User: The target is a UmuDC operon-like protein from Gammaproteobacteria, possibly a single domain of it, and the binder is a nanobody.

Target: MLIVDRSVAAQHGDIVVAALSNEFTVKELCLTPCIKLIPHNPKYPLITISSADELEIFGVVTSVVRKIGRS

Starting nanobody: QVQLVESGGGSVQAGGSLRLSCAASGNVSSLYAMGWFRQGPGKEREGVASIRTGSGKTYYTDSVKGRFTISQDNAKNTIYLQMNSLKPEDTAMYFCAGTPGITIDWTIPGQYNYWGRGTQVTVSS

In silico complex, binder last:
């Protein structure tokens, strides 16, 4: 479970939940020198964005919560 | 680092107009959005209008739509707020704000990193 903060702007280096091609994705946001979405797993491609208006950010990931159970 | 300086505030009778200016200096090319907030006595700072500096897309709070217009002059690194048909409830300290980040909710002050000192607008009946 991801805890997502919508009260702050997404900054360079943040992990963000973004909408791209009608799908949500979780990536690292790079703003300098250009806008990129960087995958956590290096097997996936880097995504370059030509304009900030093409990128819809839902929020900034602040925590990952995993329930630990015995089932 | 970015510095923001507001000007153009003052006193005006209801129905009047004022134009605010916000000059940005420093690393202004890093800004993805700029906007105007206002704060009345004993109230929280609220979003008034915002502009995305790249595309020029604008946003307004409902209470000012049709009366206020945000615009930018990229050659001067300046944004403006044209305020028409002013009402006593528009009385507030008006602040210019800017962010090098991509805003999720333009109305939230915490999304902006740079702030001016504010300019007072007073509308008398």
């Amino acid at each position: 479970m991801l805890i997502v903060d919508r009260s702050v702007a997404a900054q360079h280096g943040d992990i963000v939940v973004a909408a791209l091609s009608n799908e949500f994705t979780v990536k690292e946001l790079c703003l300098t020198p250009c806008i990129k979405l960087i995958p956590h797993n290096p097997k996936y491609p880097l995504i370059t964005i030509s304009s900030a208006d093409e990128l819809e950010i839902f929020g900034v990931v602040t925590s990952v919560v995993r329930k630990i159970g015995r089932s | 680092q970015v510095q923001l300086v507001e000007s153009g505030g003052g006193s005006v009778q209801a129905g009047g107009s004022l134009r605010l200016s916000c000059a940005a200096s420093g690393n202004v090319s890093s800004l993805y959005a700029m906007g105007w907030f206002r704060q009345g006595p004993g109230k929280e700072r609220e979003g008034v209008a915002s502009i995305r500096t790249g595309s020029g897309k604008t946003y307004y709070t409902d209470s000012v739509k049709g009366r206020f217009t945000i615009s930018q002059d990229n050659a001067k690194n300046t944004i403006y707020l044209q305020m028409n048909s002013l009402k006593p409830e528009d009385t507030a300290m008006y602040f210019c704000a800017g962010t090098p980040g991509i805003t999720i909710d333009w109305t939230i002050p915490g999304q902006y990193n740079y702030w001016g000192r504010g300019t007072q607008v007073t509308v008398s009946s």

Where does it sit?

Reply: Numbering each chain sequentially, CDR3 lies against the target's R6 to Q11 loop and I57 to G59 strand. CDR1 meets target L31 and I35, while CDR2 reaches target D53. All structures here are computed, and outcomes reflect predictions of the interface, not measured affinities.

User: The first step is N113D, in CDR3. What happens?

Reply: Binder N113 hydrogen-bonds to target Q11. Predicted affinity holds steady with the mutation. Aspartate keeps that bond, so the charge seems to add little, and the starting design remains the running best.

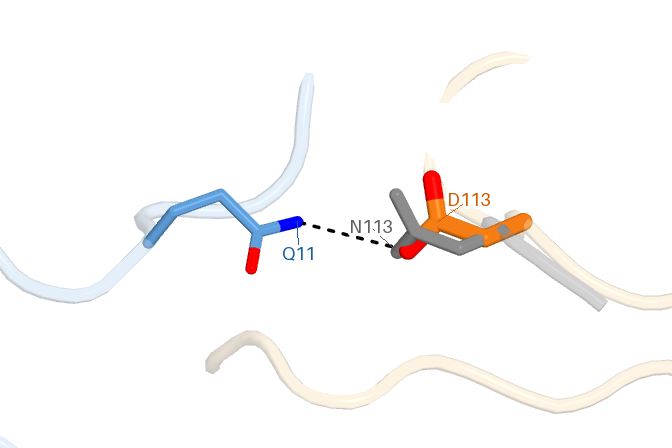
N113D beside target Q11, with the old side chain gray, the new one orange and target residues blue. Dashes in these pictures mark polar contacts in a single prediction; some don't hold up in repeat predictions, and the text doesn't count them.

User: What about P100V/G110P?

Reply: In CDR3, P100 grazes target Q11 and L31, and G110 grazes S7 and V8. The pair ranks about level and is not kept. Valine packs against Q11, but binder N113 loses its bond there, perhaps an even trade. The new proline only brushes target S7.

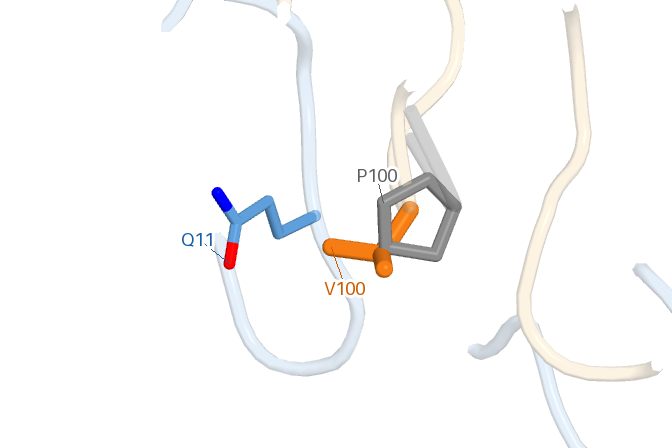
P100V with target Q11.

User: And I104G?

Reply: This CDR3 isoleucine rests on target R6, I57, F58 and G59. The mutation is expected to reduce affinity. Glycine only skims I57, probably leaving a largely nonpolar patch uncovered, so isoleucine stays.

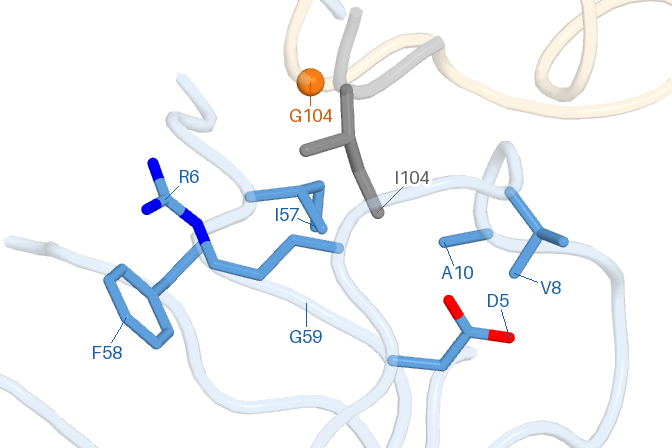
I104G with target R6, I57, F58, G59 and nearby residues.

User: How does G101D fare?

Reply: G101, also in CDR3, lightly touches target A9, A10, Q11 and L31. Predicted affinity falls sharply, and glycine stays. No reliable pose emerges, so I can only infer that a charged side chain fits poorly so near the target loop.

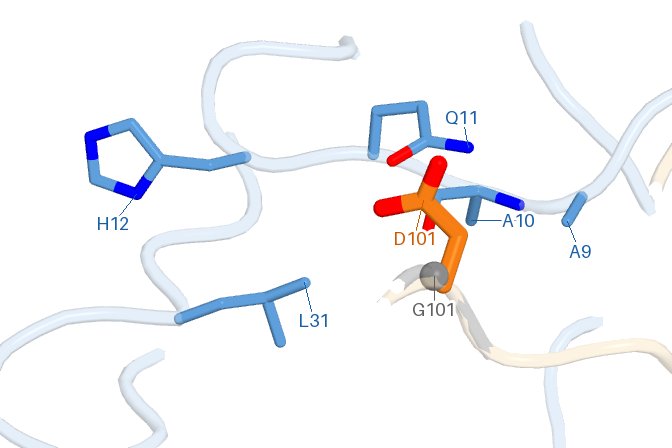
G101D laid onto the earlier design's pose, with target A9 to H12 and L31.

User: What does G101S do?

Reply: It replaces the same glycine beside target A9 to Q11, and ranks far lower. The binder again has no dependable placement. Serine is small and neutral, so charge cannot be the whole problem.

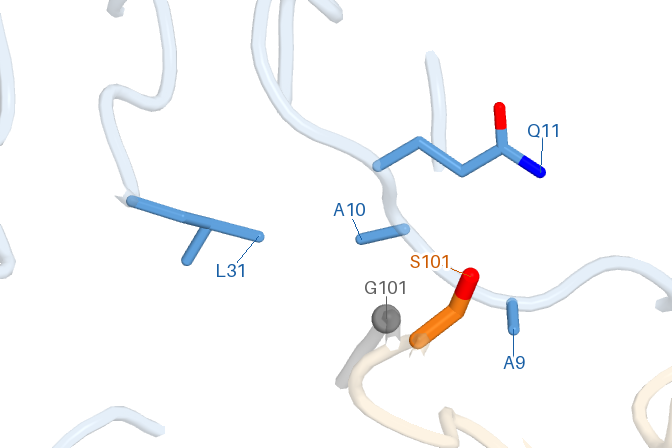
G101S with target A9, A10, Q11 and L31.

User: And G101N?

Reply: Here an amide replaces those light glycine contacts. The predicted effect is negative, though less severe. Asparagine packs on target A9, A10 and Q11, while binder N113 loses its bond to Q11. Since it outdoes the smaller serine, size alone is no explanation. The loop may need a backbone shape that glycine adopts most easily, and glycine is retained.

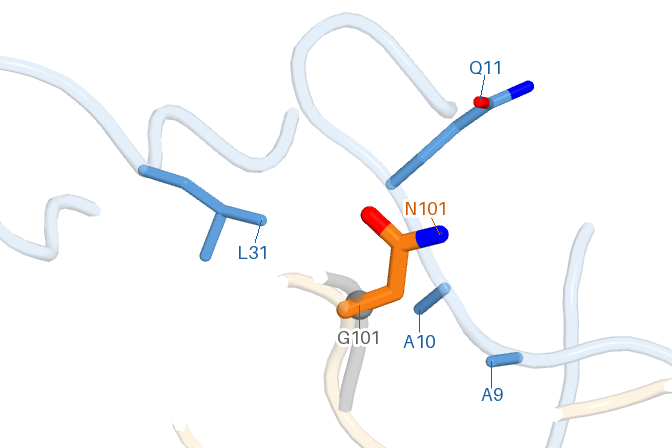
G101N with target A9, A10, Q11 and L31.

User: What comes of S55N/Q111Y?

Reply: S55 in CDR2 hydrogen-bonds to target D53. Q111 in CDR3 bonds to the backbone of target R6 and V8 and packs along S7 to A9. The pair is expected to hurt badly and is dropped. Its pose is uncertain. Tyrosine may be unable to replace glutamine's backbone bonds, but neither mutation is isolated.

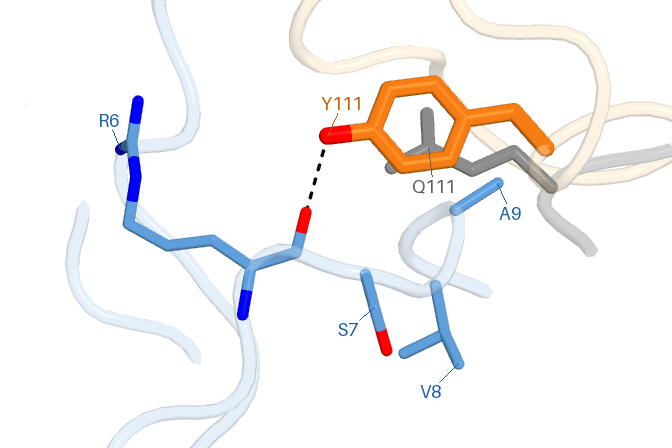
Q111Y with target R6 to A9.

User: How about G101S/I104L?

Reply: These alter the glycine by target A9 to Q11 and the isoleucine on R6 and I57 to G59. The variant ranks far below the starting design, with no trustworthy pose. G101S does that alone, so this says little about leucine.

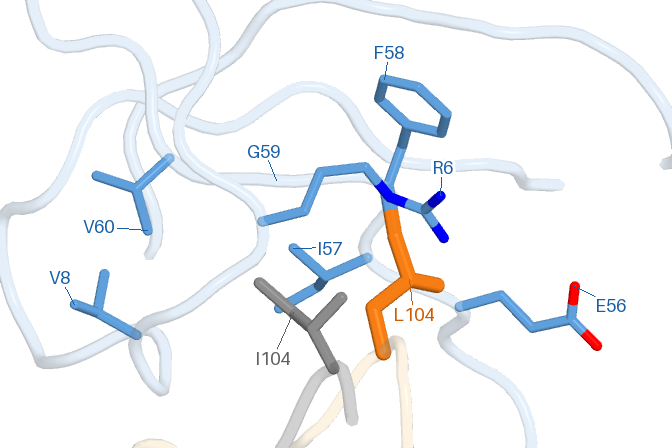
I104L with target R6, V8 and E56 to V60.

User: What does G110S change?

Reply: Binder G110 only brushes target S7 and V8. The predicted effect is neutral, and the mutation is left out. Serine bonds to the S7 backbone while binder Q111 loses its bond to V8, and the changes may cancel.

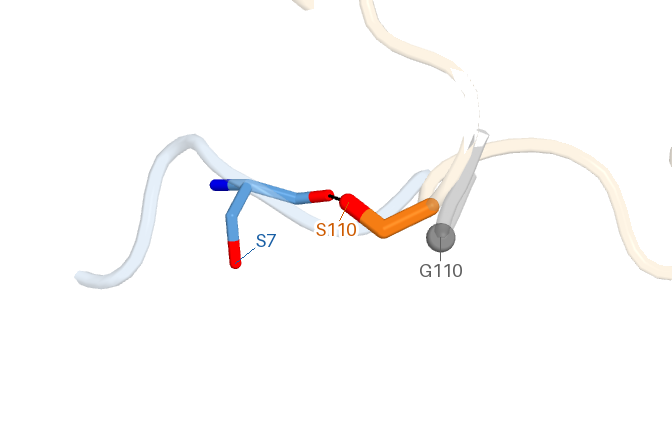
G110S with target S7.

User: And S55L/G110N?

Reply: Binder S55 bonds to target D53, and G110 skims S7 and V8. This pair is expected to enhance affinity and becomes the running best. Binder L55 and K57 bond to D53 through their backbones, binder R52 loses its salt bridge to D53, and N110 remains peripheral. CDR2 seems to settle differently, but neither mutation can take sole credit.

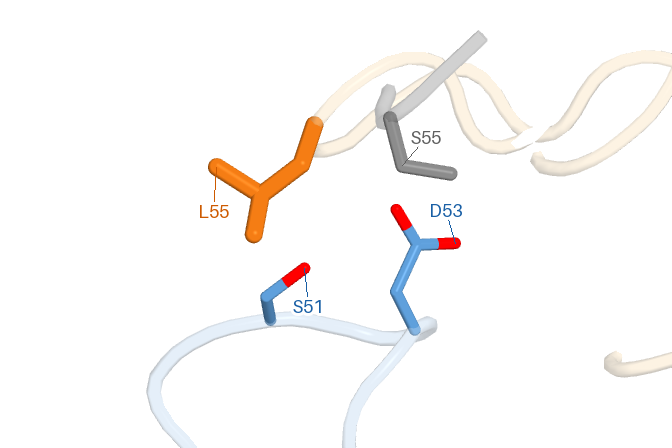
S55L with target S51 and D53.

User: What about I102F on that design?

Reply: I102 in CDR3 makes a backbone-to-backbone hydrogen bond with target A10 and packs on L31, A52 and I57. Predicted affinity rises, making this the running best. Phenylalanine keeps the bond and covers target L31, I35, L55, E56 and I57, probably filling this mostly hydrophobic surface better.

CDR2 shifts too, giving up its bonds to target A52 and D53. Binder R52 forms a salt bridge with target E56, and binder L55 packs on target I35 and I49.

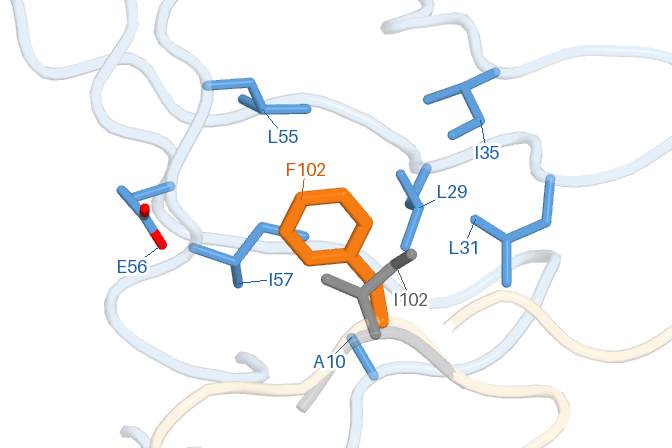
I102F with target A10, L29, L31, I35 and L55 to I57.

User: How does G101A/F102W compare?

Reply: G101 grazes target A9 to Q11 and L31, and F102 covers that hydrophobic surface. The pair ranks lower and is set aside. Alanine packs on target A9, and tryptophan keeps the A10 bond and most contacts, though not E56. Given the other results at 101, alanine may be responsible, but tryptophan is not tested alone.

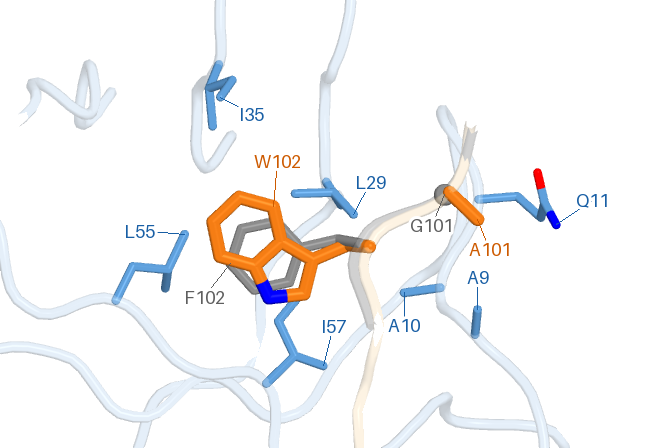
G101A/F102W with target A9 to Q11, L29, I35, L55 and I57.

User: What happens with Y32R?

Reply: Y32 in CDR1 packs on target L31 and bonds to its backbone. Predicted affinity is essentially unchanged, so tyrosine stays. Arginine makes the same contacts, suggesting that a ring is not required.

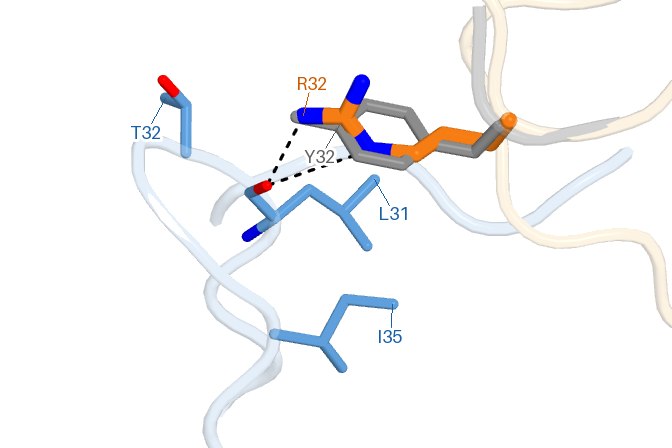
Y32R with target L31, T32 and I35.

User: And Y32F/I108Q?

Reply: Binder Y32 holds target L31, while I108 in CDR3 skims R6 and S7. The pair ranks alongside the running best without replacing it. Phenylalanine loses the hydrogen bond but packs on target L31, T32 and I35, and glutamine makes no lasting contact. Binder N110 gains a bond to the S7 backbone, while F102 leaves I35. These gains and losses may balance.

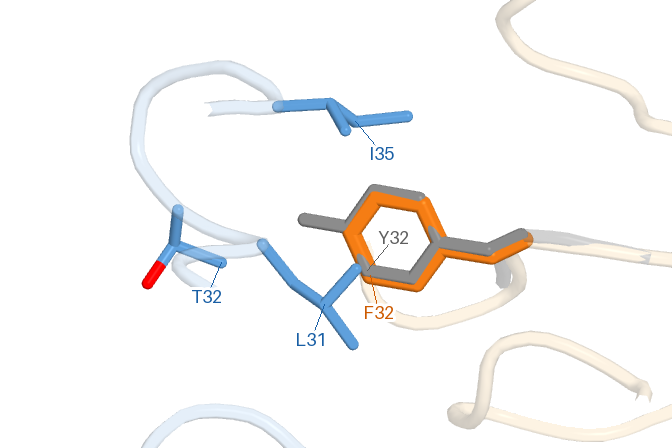
Y32F with target L31, T32 and I35.

User: What does T99D/I108L do?

Reply: Both CDR3 residues make only glancing contacts, T99 with target A9 and I108 with R6 and S7. The predicted effect is strongly negative, and no convincing pose remains, so the pair is dropped. Aspartate might disturb the loop's base, but the contacts cannot explain the result or separate the mutations.

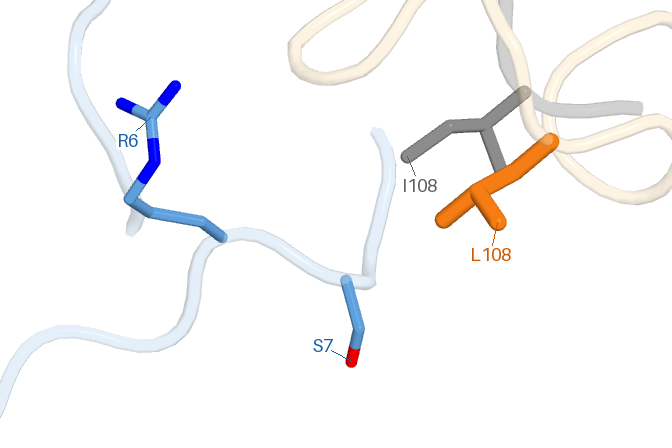
I108L with target R6 and S7.

User: How about R52Q?

Reply: Binder R52 forms the salt bridge with target E56. The mutation is expected to hurt, and arginine stays. Glutamine makes no stable contact, and binder Y59 and F102 also lose E56, although I104 picks up F58. The positive charge probably helps hold that glutamate where its neighbours can reach it.

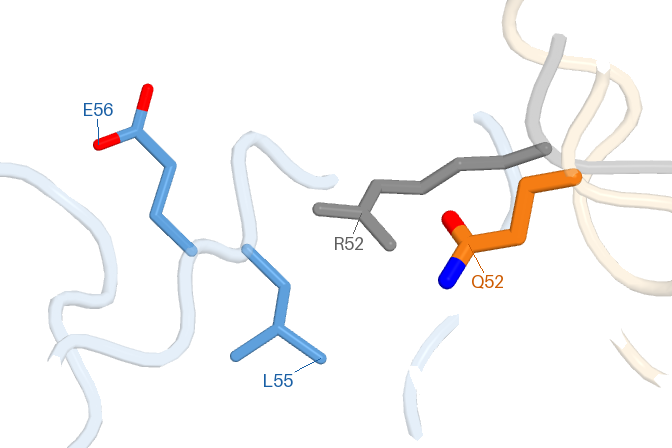
R52Q with target L55 and E56.

User: And Y59L?

Reply: Y59 in CDR2 hydrogen-bonds to target E56 and packs against it. Predicted affinity falls steeply, so tyrosine is kept. Leucine, shorter and lacking a hydroxyl, loses steady contact, and binder L55 slips from target I49 and S50 toward A52. Binder K57 gains a salt bridge with E56, which apparently cannot compensate.

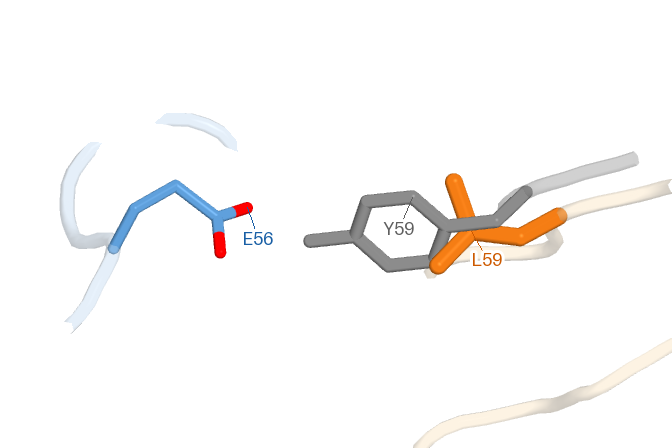
Y59L with target E56.

User: What does I104G do in this background?

Reply: Binder I104 now lies on target R6, I57 and G59. The variant ranks far lower and is discarded. This time the pose itself is unreliable, suggesting that the other mutations cannot replace this packing.

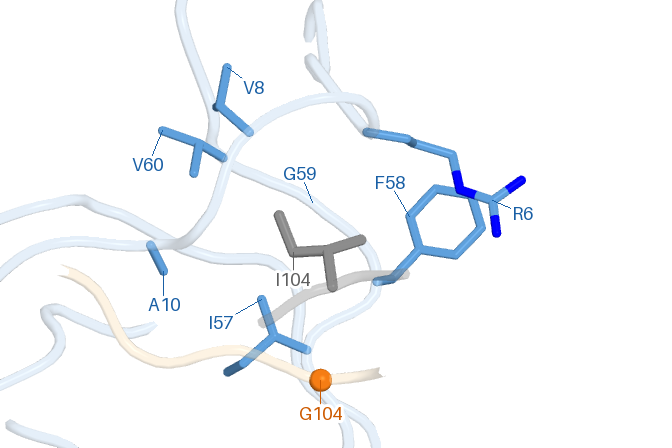
I104G with target R6, V8, A10 and I57 to V60.

User: And G101S here?

Reply: Binder G101 still grazes target A9 to Q11 and L31. Serine is expected to reduce affinity greatly, again leaving no credible pose. The apparent need for glycine persists, and it stays.

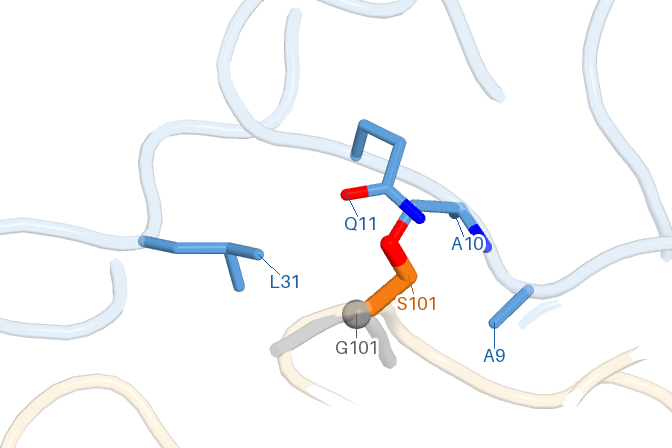
G101S laid onto the earlier design's pose, with target A9 to Q11 and L31.

User: Which design is best overall?

Reply: The one carrying S55L/I102F/G110N. It ranks far above the start, though its predicted interface is only moderately confident.

Final nanobody: QVQLVESGGGSVQAGGSLRLSCAASGNVSSLYAMGWFRQGPGKEREGVASIRTGLGKTYYTDSVKGRFTISQDNAKNTIYLQMNSLKPEDTAMYFCAGTPGFTIDWTIPNQYNYWGRGTQVTVSS

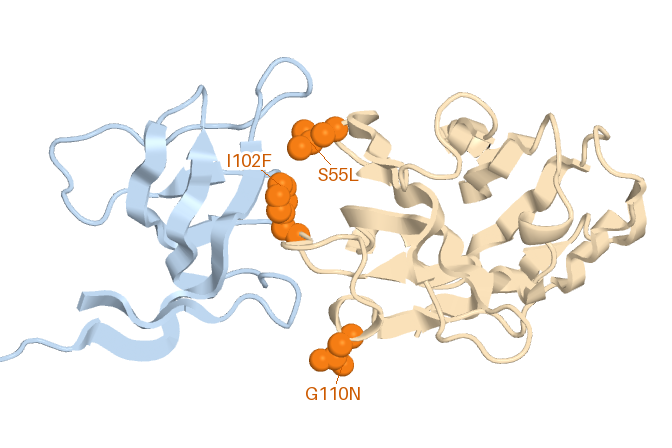
The final complex, with the target pale blue, the binder pale orange and side chains that differ from the start as orange spheres.

User: What does this target want from a binder?

Reply: The predictions favor hydrophobic packing with polar anchors around it. In CDR3, that means phenylalanine at 102, over target L31, I35, L55 and I57 with its backbone bonded to A10, and a nonpolar side chain like isoleucine at 104, against R6, I57 and G59. Binder Q111 grips the R6 to A9 loop, though its contribution is never isolated.

In CDR2, they favor positively charged R52 and hydrogen-bonding Y59, both on target E56. Binder L55 adds packing on target I35, I49 and S50, although it arrives together with N110. Binder positions 32, 110 and 113 appear more tolerant.

They disfavor replacing binder G101, stripping the side chain from 104, or losing the R52 and Y59 contacts with target E56. S55N/Q111Y and T99D/I108L are also best avoided as pairs. Light contact does not mean a position is free to change: G101 hardly touches the target, yet every variant that replaces it ranks lower.